Editing a minibinder against a zinc-ribbon domain protein

The surface this binder covers is mostly helical, a long strip of leucines, valines and alanines bordered by lysines and other polar residues. It belongs to a zinc-ribbon domain-containing protein from Gammaproteobacteria, and the sequence shown may be just one domain of it.

Target sequence: MPVHGTVEAVMDTLEGAKEVAKVIRQSGYLLEKSDLKRVLADLTASVSEAKMELTLLQDVIEEKDAELIRMHEAIVYRGNLKRRGDGYYKTLDGRPFGQPYCSYCWEKDSHLFHLHNKILSRDTRVCPHCKNEYQAVRTPFLDAVNVA

Starting binder, 84 residues: GRKFKKIIEELFELLEFLEELLEYLLSDDPTLDEDEYKDFKKKYKELKKDTDNPFLIFLLEFVWDLFKKYYKDEDSDDDFFKDK

Nothing here is measured in a lab: the structures and the verdict on each variant are a model's predictions.

At the start, the binder's helix 1 runs along the target from Lys37 to Ile61. Its helix 3 lays Phe55, Phe58 and Phe62 over the target's stretch from Met11 to Tyr29, and Phe81, in a binder loop, reaches target Tyr29 and Leu36.

The first variant combines Phe4Ser, Leu25Val and Leu26Gln, all in helix 1, and is less likely to bind, by the model. Binder Leu26 rests against target Lys37 and Leu40; glutamine keeps Leu40 but exchanges Lys37 for a hydrogen bond to Thr44. Position 25 only grazes the target, and position 4 has no steady contact either way. A polar group may suit position 26 poorly, though the edits are not separated. The start remains the running best.

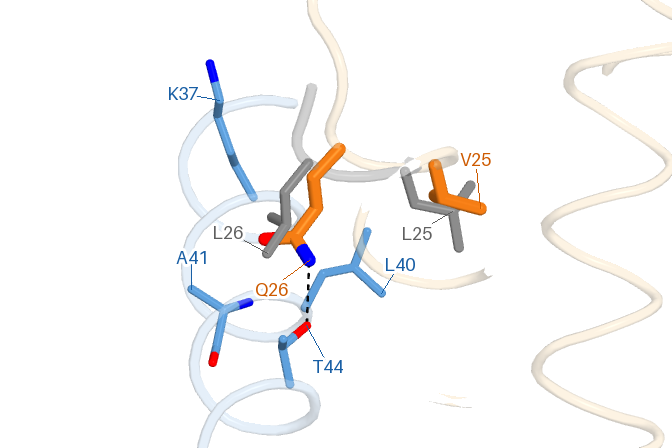
Leu26Gln and Leu25Val, with old side chains gray, new ones orange, and target Lys37, Leu40, Ala41 and Thr44 blue. Only one of the repeated predictions is pictured each time, with dashes for its possible hydrogen bonds; only those that persist from model to model count as bonds in the text.

Phe12Ile in helix 1, with Lys69Asn in helix 3, makes binding more likely in the model. Binder Phe12 lies against target Lys51 and Leu54, whereas isoleucine keeps only Leu54. Binder Phe4 now reaches target Leu57, and binder Ile8 leaves Gln58. Position 69 makes no steady contact before or after. A smaller hydrophobe at 12 may let the helix settle better, but neither edit is isolated. Both are carried forward.

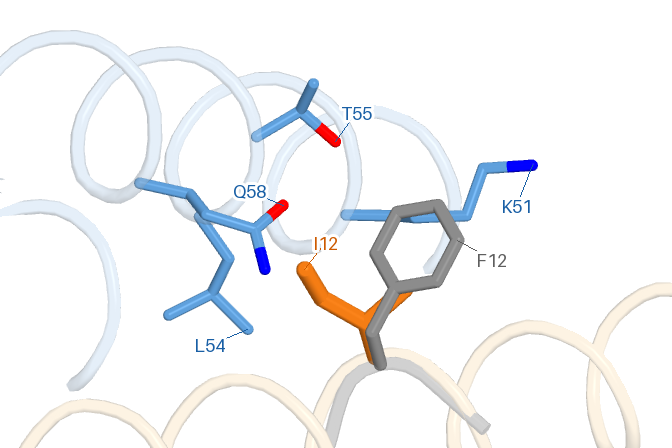
Phe12Ile beside target Lys51, Leu54, Thr55 and Gln58.

With Leu11Phe, Ile12Phe and Leu15Gln, the predicted chance of binding falls far below that of the running best. Binder Leu15 sits among target Val47, Ala50 and Lys51, a largely nonpolar seat that glutamine abandons for Ser48. The new Phe11 spreads from target Leu54 to Ala50 and Lys51, position 12 trades Leu54 for Lys51, and the pose shifts, costing binder Glu19 its hydrogen bond to Ser48. Added bulk and misplaced polarity could both contribute.

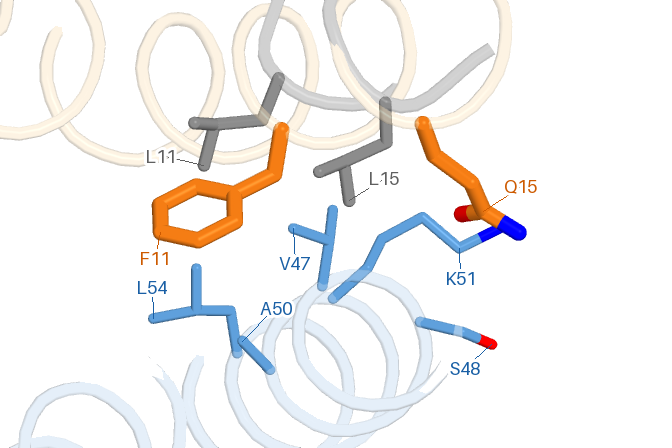
Leu15Gln and Leu11Phe near target Val47, Ser48, Ala50, Lys51 and Leu54, with the old binder laid onto the new pose.

The variant carrying Ile12Phe, Leu26Thr and Phe80Leu is far less likely to bind, by the model. The restored ring at 12 touches target Lys51, Thr55 and Gln58 as well as Leu54, so broader contact is no guarantee. Binder Leu26 covers target Lys37, Leu40 and Ala41, while the shorter threonine only brushes Leu40 and Thr44. Loop position 80 loses a faint contact with target Tyr29. Both ends of helix 1 may be seated worse.

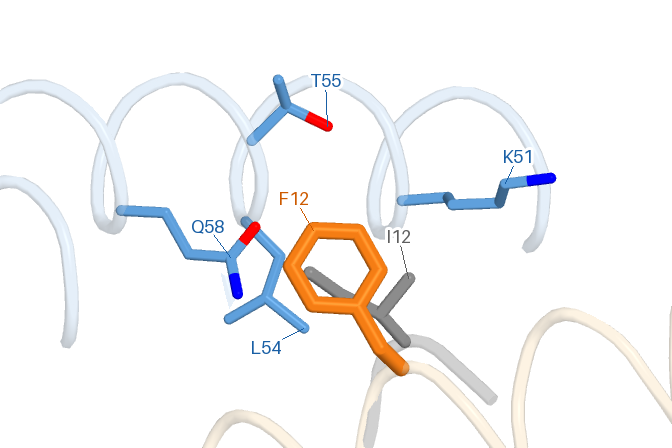
Ile12Phe with target Lys51, Leu54, Thr55 and Gln58.

Phe81Ile alone leaves the modelled likelihood of binding about the same. The phenylalanine leans on target Tyr29 and Leu36, and isoleucine finds no steady partner, so this loop contact appears dispensable. The edit is not kept.

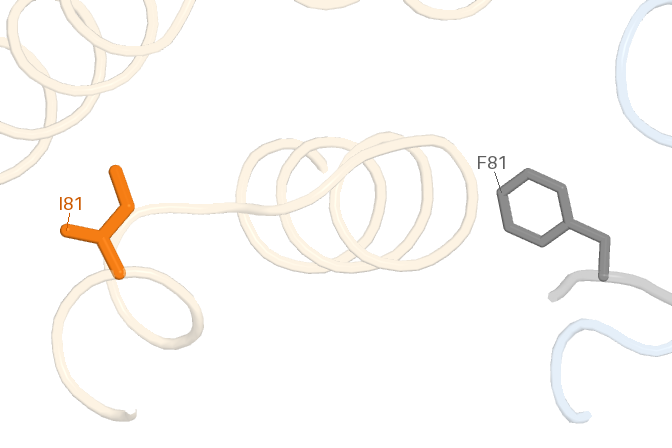
Phe81Ile, with the old binder laid onto the new pose and no target residue close enough to draw.

Ile8Leu, Glu19Pro and Phe81Tyr together make binding far less likely, by the model. In the running best, binder Ile8 meets target Leu57, and binder Glu19 forms a hydrogen bond to Ser48 and a salt bridge to Lys51. The variant cannot be placed reliably, so there are no new contacts to read. Proline is the natural suspect, since it removes the charge and disrupts a helix's backbone hydrogen bonding.

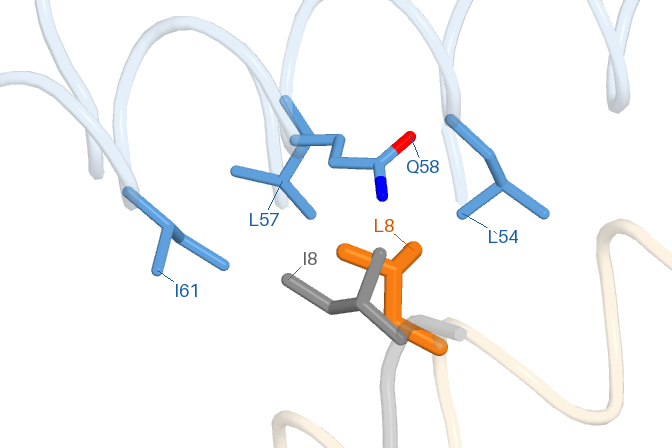
Ile8Leu with target Leu54, Leu57, Gln58 and Ile61.

Glu19Phe, on its own, sharply lowers the predicted chance of binding. The ring lies against target Thr44 and Ser48 but can replace neither the hydrogen bond to Ser48 nor the salt bridge to Lys51. Farther off, binder Phe4 loses target Leu57, and binder Phe58 loses Lys18 and Lys22. The glutamate's polar contacts probably help hold the whole binder in register.

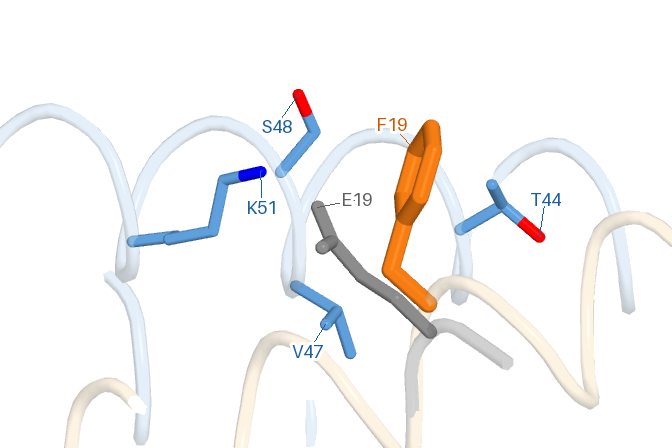
Glu19Phe among target Thr44, Val47, Ser48 and Lys51.

Leu59Phe in helix 3, paired with Lys82Ser in a loop, gives a design the model finds far less likely to bind. Position 59 moves from target Ala17 and Lys18 to Leu14 and Ala17, and the neighbouring binder Phe58 loses target Lys22 and Arg25. Position 82 has no steady contact in either form. The ring may be too bulky here and disturb how helix 3 lies.

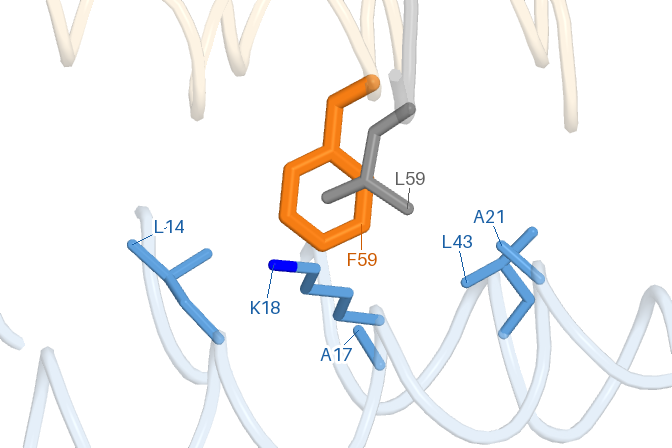
Leu59Phe near target Leu14, Ala17, Lys18 and Ala21.

For Phe55Gln, Phe62Tyr and Phe81Ser, the model makes binding less likely. Binder Phe55 covers target Met11, Leu14 and Lys18; glutamine keeps Lys18 and hydrogen-bonds to Glu15 but leaves the nonpolar pair. Tyrosine at 62 retains target Ala21, Ile24 and Arg25 while losing Tyr29 and Leu43, and serine at 81 makes no steady contact. Uncovering the target's Met11 and Leu14 is a plausible cost, although the tyrosine may share the blame.

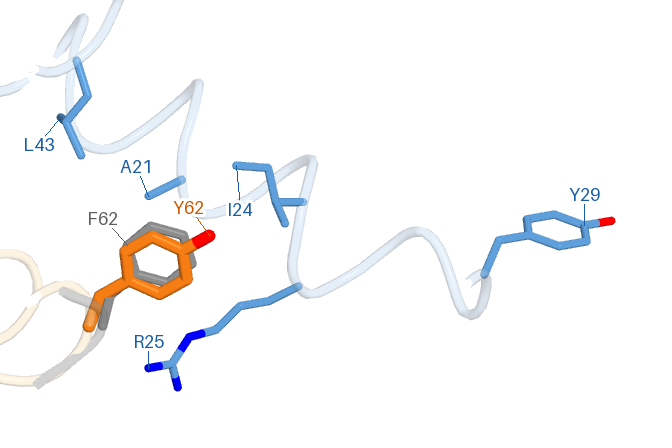
Phe62Tyr with target Ala21, Ile24, Arg25, Tyr29 and Leu43.

A variant with Leu25Lys, Phe55Glu and Phe81Val is predicted to be far less likely to bind. Glutamate at 55 gains a salt bridge to target Lys18, but it gives up Met11 and Leu14 and brings its negative charge close to Glu15. Lysine at 25 settles against target Leu40, and position 81 lets go of the target. Lost nonpolar contact and repulsion at 55 may together outweigh the salt bridge.

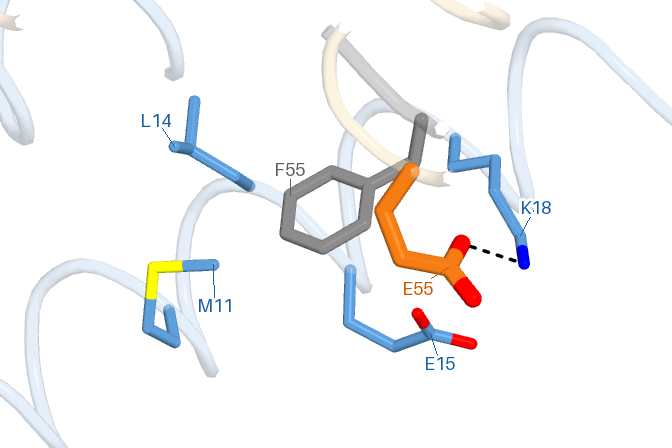
Phe55Glu beside target Met11, Leu14, Glu15 and Lys18.

The single edit Phe55Ile makes the design more likely to bind, by the model. Isoleucine keeps target Met11, Leu14 and Lys18 and adds Glu15, while binder Leu15 and Leu59 both gain contact with target Leu14. A compact hydrophobe seems to cover this patch while letting its neighbours close in. The running best now carries Phe12Ile, Phe55Ile and Lys69Asn.

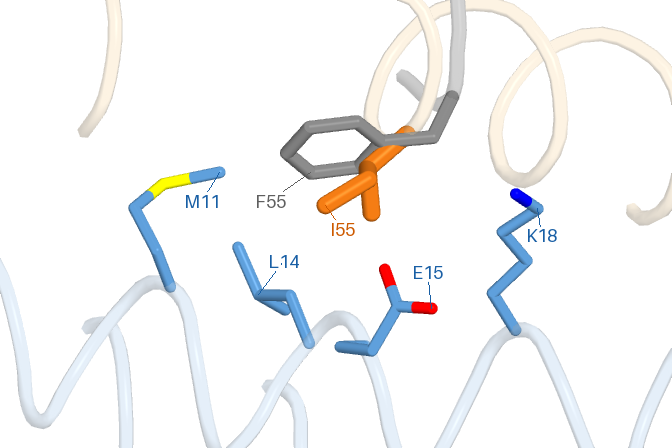
Phe55Ile beside target Met11, Leu14, Glu15 and Lys18.

Leu26Ile with Phe58Tyr makes no clear difference to the predicted chance of binding. Isoleucine at 26 preserves the backbone hydrogen bond to target Lys37 and the contacts with Leu40 and Ala41, though it no longer nestles against that lysine. Tyrosine at 58 meets the same target residues as phenylalanine. These conservative swaps appear tolerated, and the running best is unchanged.

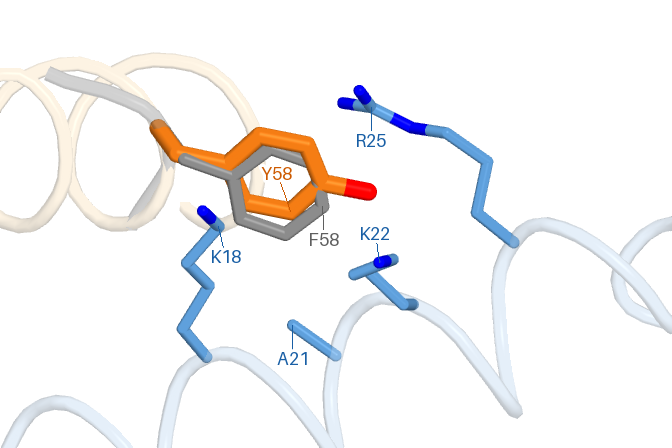
Phe58Tyr with target Lys18, Ala21, Lys22 and Arg25.

Phe58Tyr by itself is about as likely to bind as the running best, by the model. Either ring lies across target Lys18, Ala21, Lys22 and Arg25. The long stems of lysine and arginine make a good bed for an aromatic ring, and the hydroxyl apparently adds little. The variant is set aside.

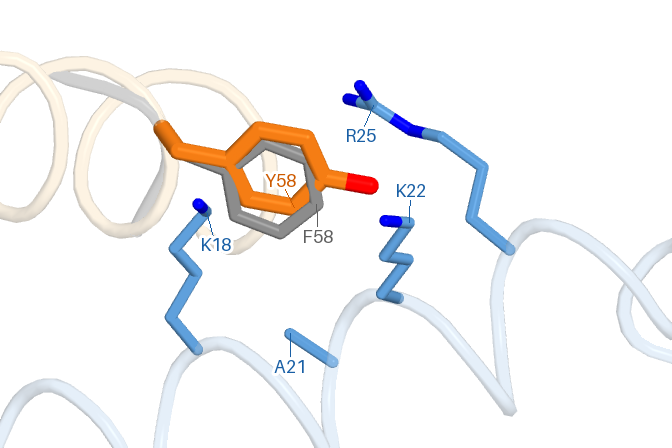
Phe58Tyr against target Lys18, Ala21, Lys22 and Arg25.

After Leu15Asp, Leu22Ile and Phe62Leu, binding is far less likely in the model. All three binder positions face largely nonpolar target surface: 15 at Leu14, Val47 and Ala50, 22 at Leu43 and Thr44, and 62 at Ala21, Ile24, Tyr29 and Leu43. No trustworthy arrangement emerges for the variant, so contacts cannot settle the cause. Burying an aspartate's charge at 15 is the likeliest explanation.

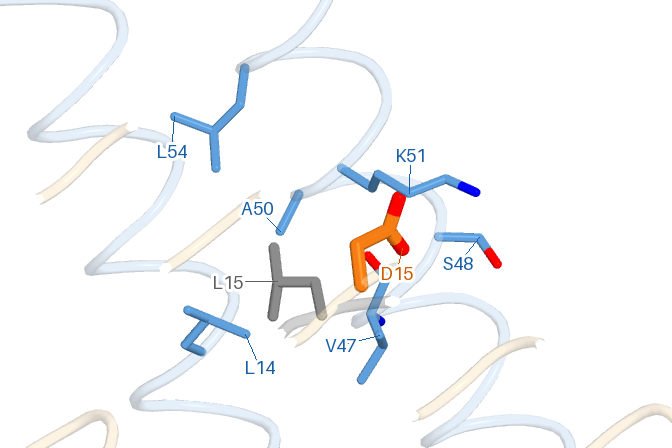
Leu15Asp near target Leu14, Val47, Ala50 and Lys51, with the variant laid onto the earlier design's pose.

Leu22Met and Thr31Val leave the predicted likelihood of binding level. The longer methionine keeps target Leu43 and Thr44 and extends to Val47, while loop position 31 has no steady contact either way. Binder Ile12, Leu25 and Tyr70 also pick up target Lys51, Leu40 and Leu36, respectively. The contacts do not explain why no gain follows, and the running best stands.

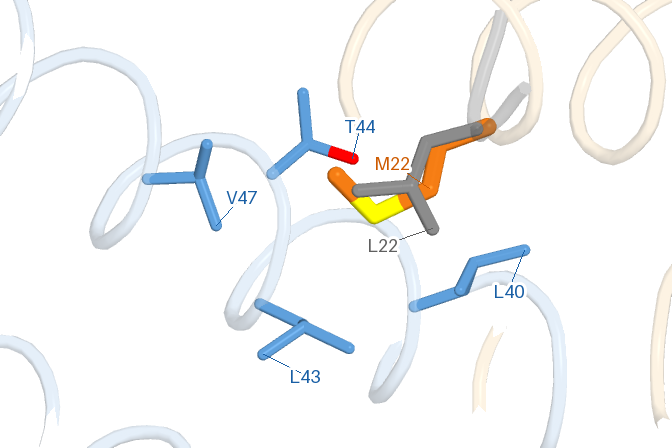
Leu22Met among target Leu40, Leu43, Thr44 and Val47.

Combining Leu22Met, Phe58Tyr and Phe62Thr raises the modelled chance of binding. Threonine at 62 keeps target Ala21 and Ile24, releases Tyr29 and Leu43, and hydrogen-bonds to Arg25. Binder Tyr58 adds a backbone hydrogen bond to the same arginine, and binder Met22 spans target Leu40, Leu43, Thr44 and Val47. Since the edits at 22 and 58 brought no gain earlier, it is tempting to credit the threonine, but it is not tested alone and may depend on them. All three enter the running best.

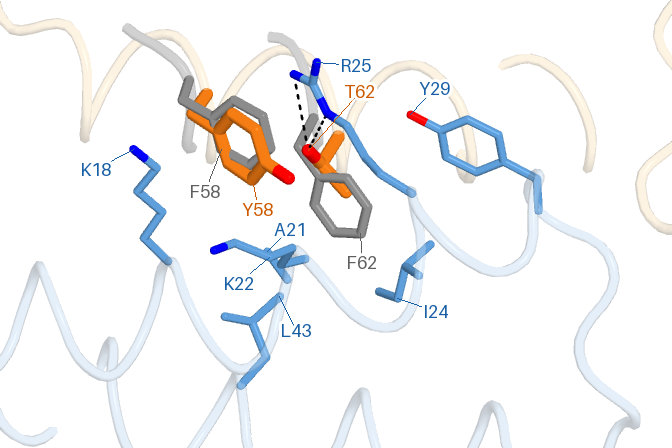
Phe58Tyr and Phe62Thr with target Lys18, Ala21, Lys22, Ile24, Arg25, Tyr29 and Leu43.

With Leu59Ile, the model finds binding about as likely as before. Binder Leu59 touches target Ala17, and isoleucine adds Lys18. Set beside the earlier phenylalanine variant, this suggests that size matters more here than branching. Leucine stays.

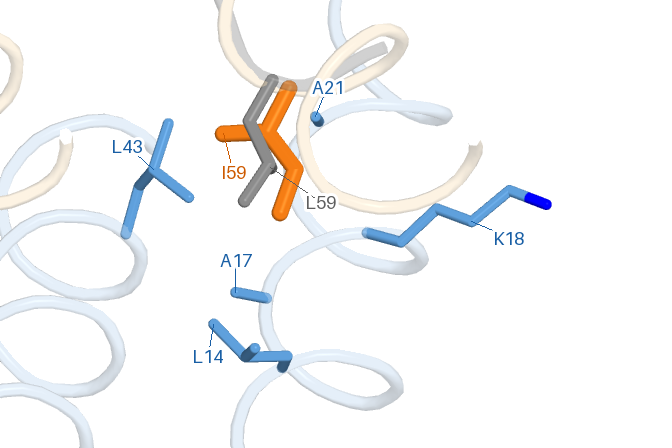
Leu59Ile near target Leu14, Ala17, Lys18 and Ala21.

Phe4Met and Glu9Ala, early in helix 1, leave the predicted chance of binding essentially unchanged. Methionine at 4 keeps target Ile61 but loses Leu57, and position 9 only skims target Gln58 with either side chain. This end of the interface seems to have some slack. Neither edit is kept.

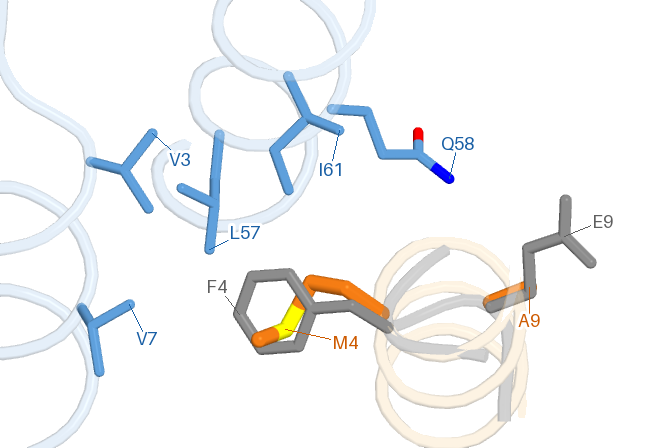
Phe4Met and Glu9Ala with target Val3, Val7, Leu57, Gln58 and Ile61.

The best design overall carries Phe12Ile, Leu22Met, Phe55Ile, Phe58Tyr, Phe62Thr and Lys69Asn. By the model it is far more likely to bind than the start, and its interface is predicted with confidence.

Final binder: GRKFKKIIEELIELLEFLEELMEYLLSDDPTLDEDEYKDFKKKYKELKKDTDNPILIYLLETVWDLFKNYYKDEDSDDDFFKDK

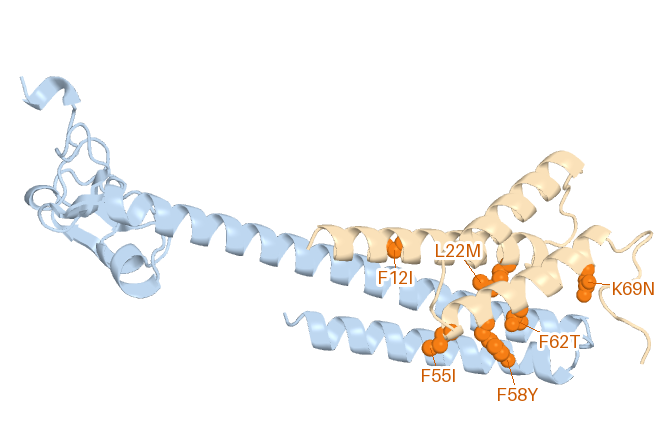
The whole final complex, with the target pale blue, the binder pale orange, and side chains that differ from the start as orange spheres.

For this target, the predictions favor a stripe of medium-sized hydrophobes along binder helix 1: Ile8, Leu11 and Ile12 around target Leu54, Leu15 against target Val47 and Ala50, methionine or leucine at 22 over target Leu43, and leucine or isoleucine at 26 by target Leu40. Within that stripe they favor glutamate at binder position 19, paired with target Ser48 and Lys51, a preference backed by an isolated edit.

On helix 3 they favor isoleucine at 55 over target Leu14, an aromatic ring at 58 across the target's lysine and arginine stems, and a leucine-sized residue at 59. Threonine suits position 62, at least alongside binder Met22 and Tyr58, and joins binder Glu61 in engaging target Arg25. Binder Asp65 and Leu66 cover target Tyr29, while the ring at binder position 81 looks optional.

The predictions argue against trading binder Glu19 for a ring or a proline. With less certainty, because the edits came in groups, they also argue against polar or charged side chains at binder positions 15, 26 and 55, and against phenylalanine at 11, 12 and 59.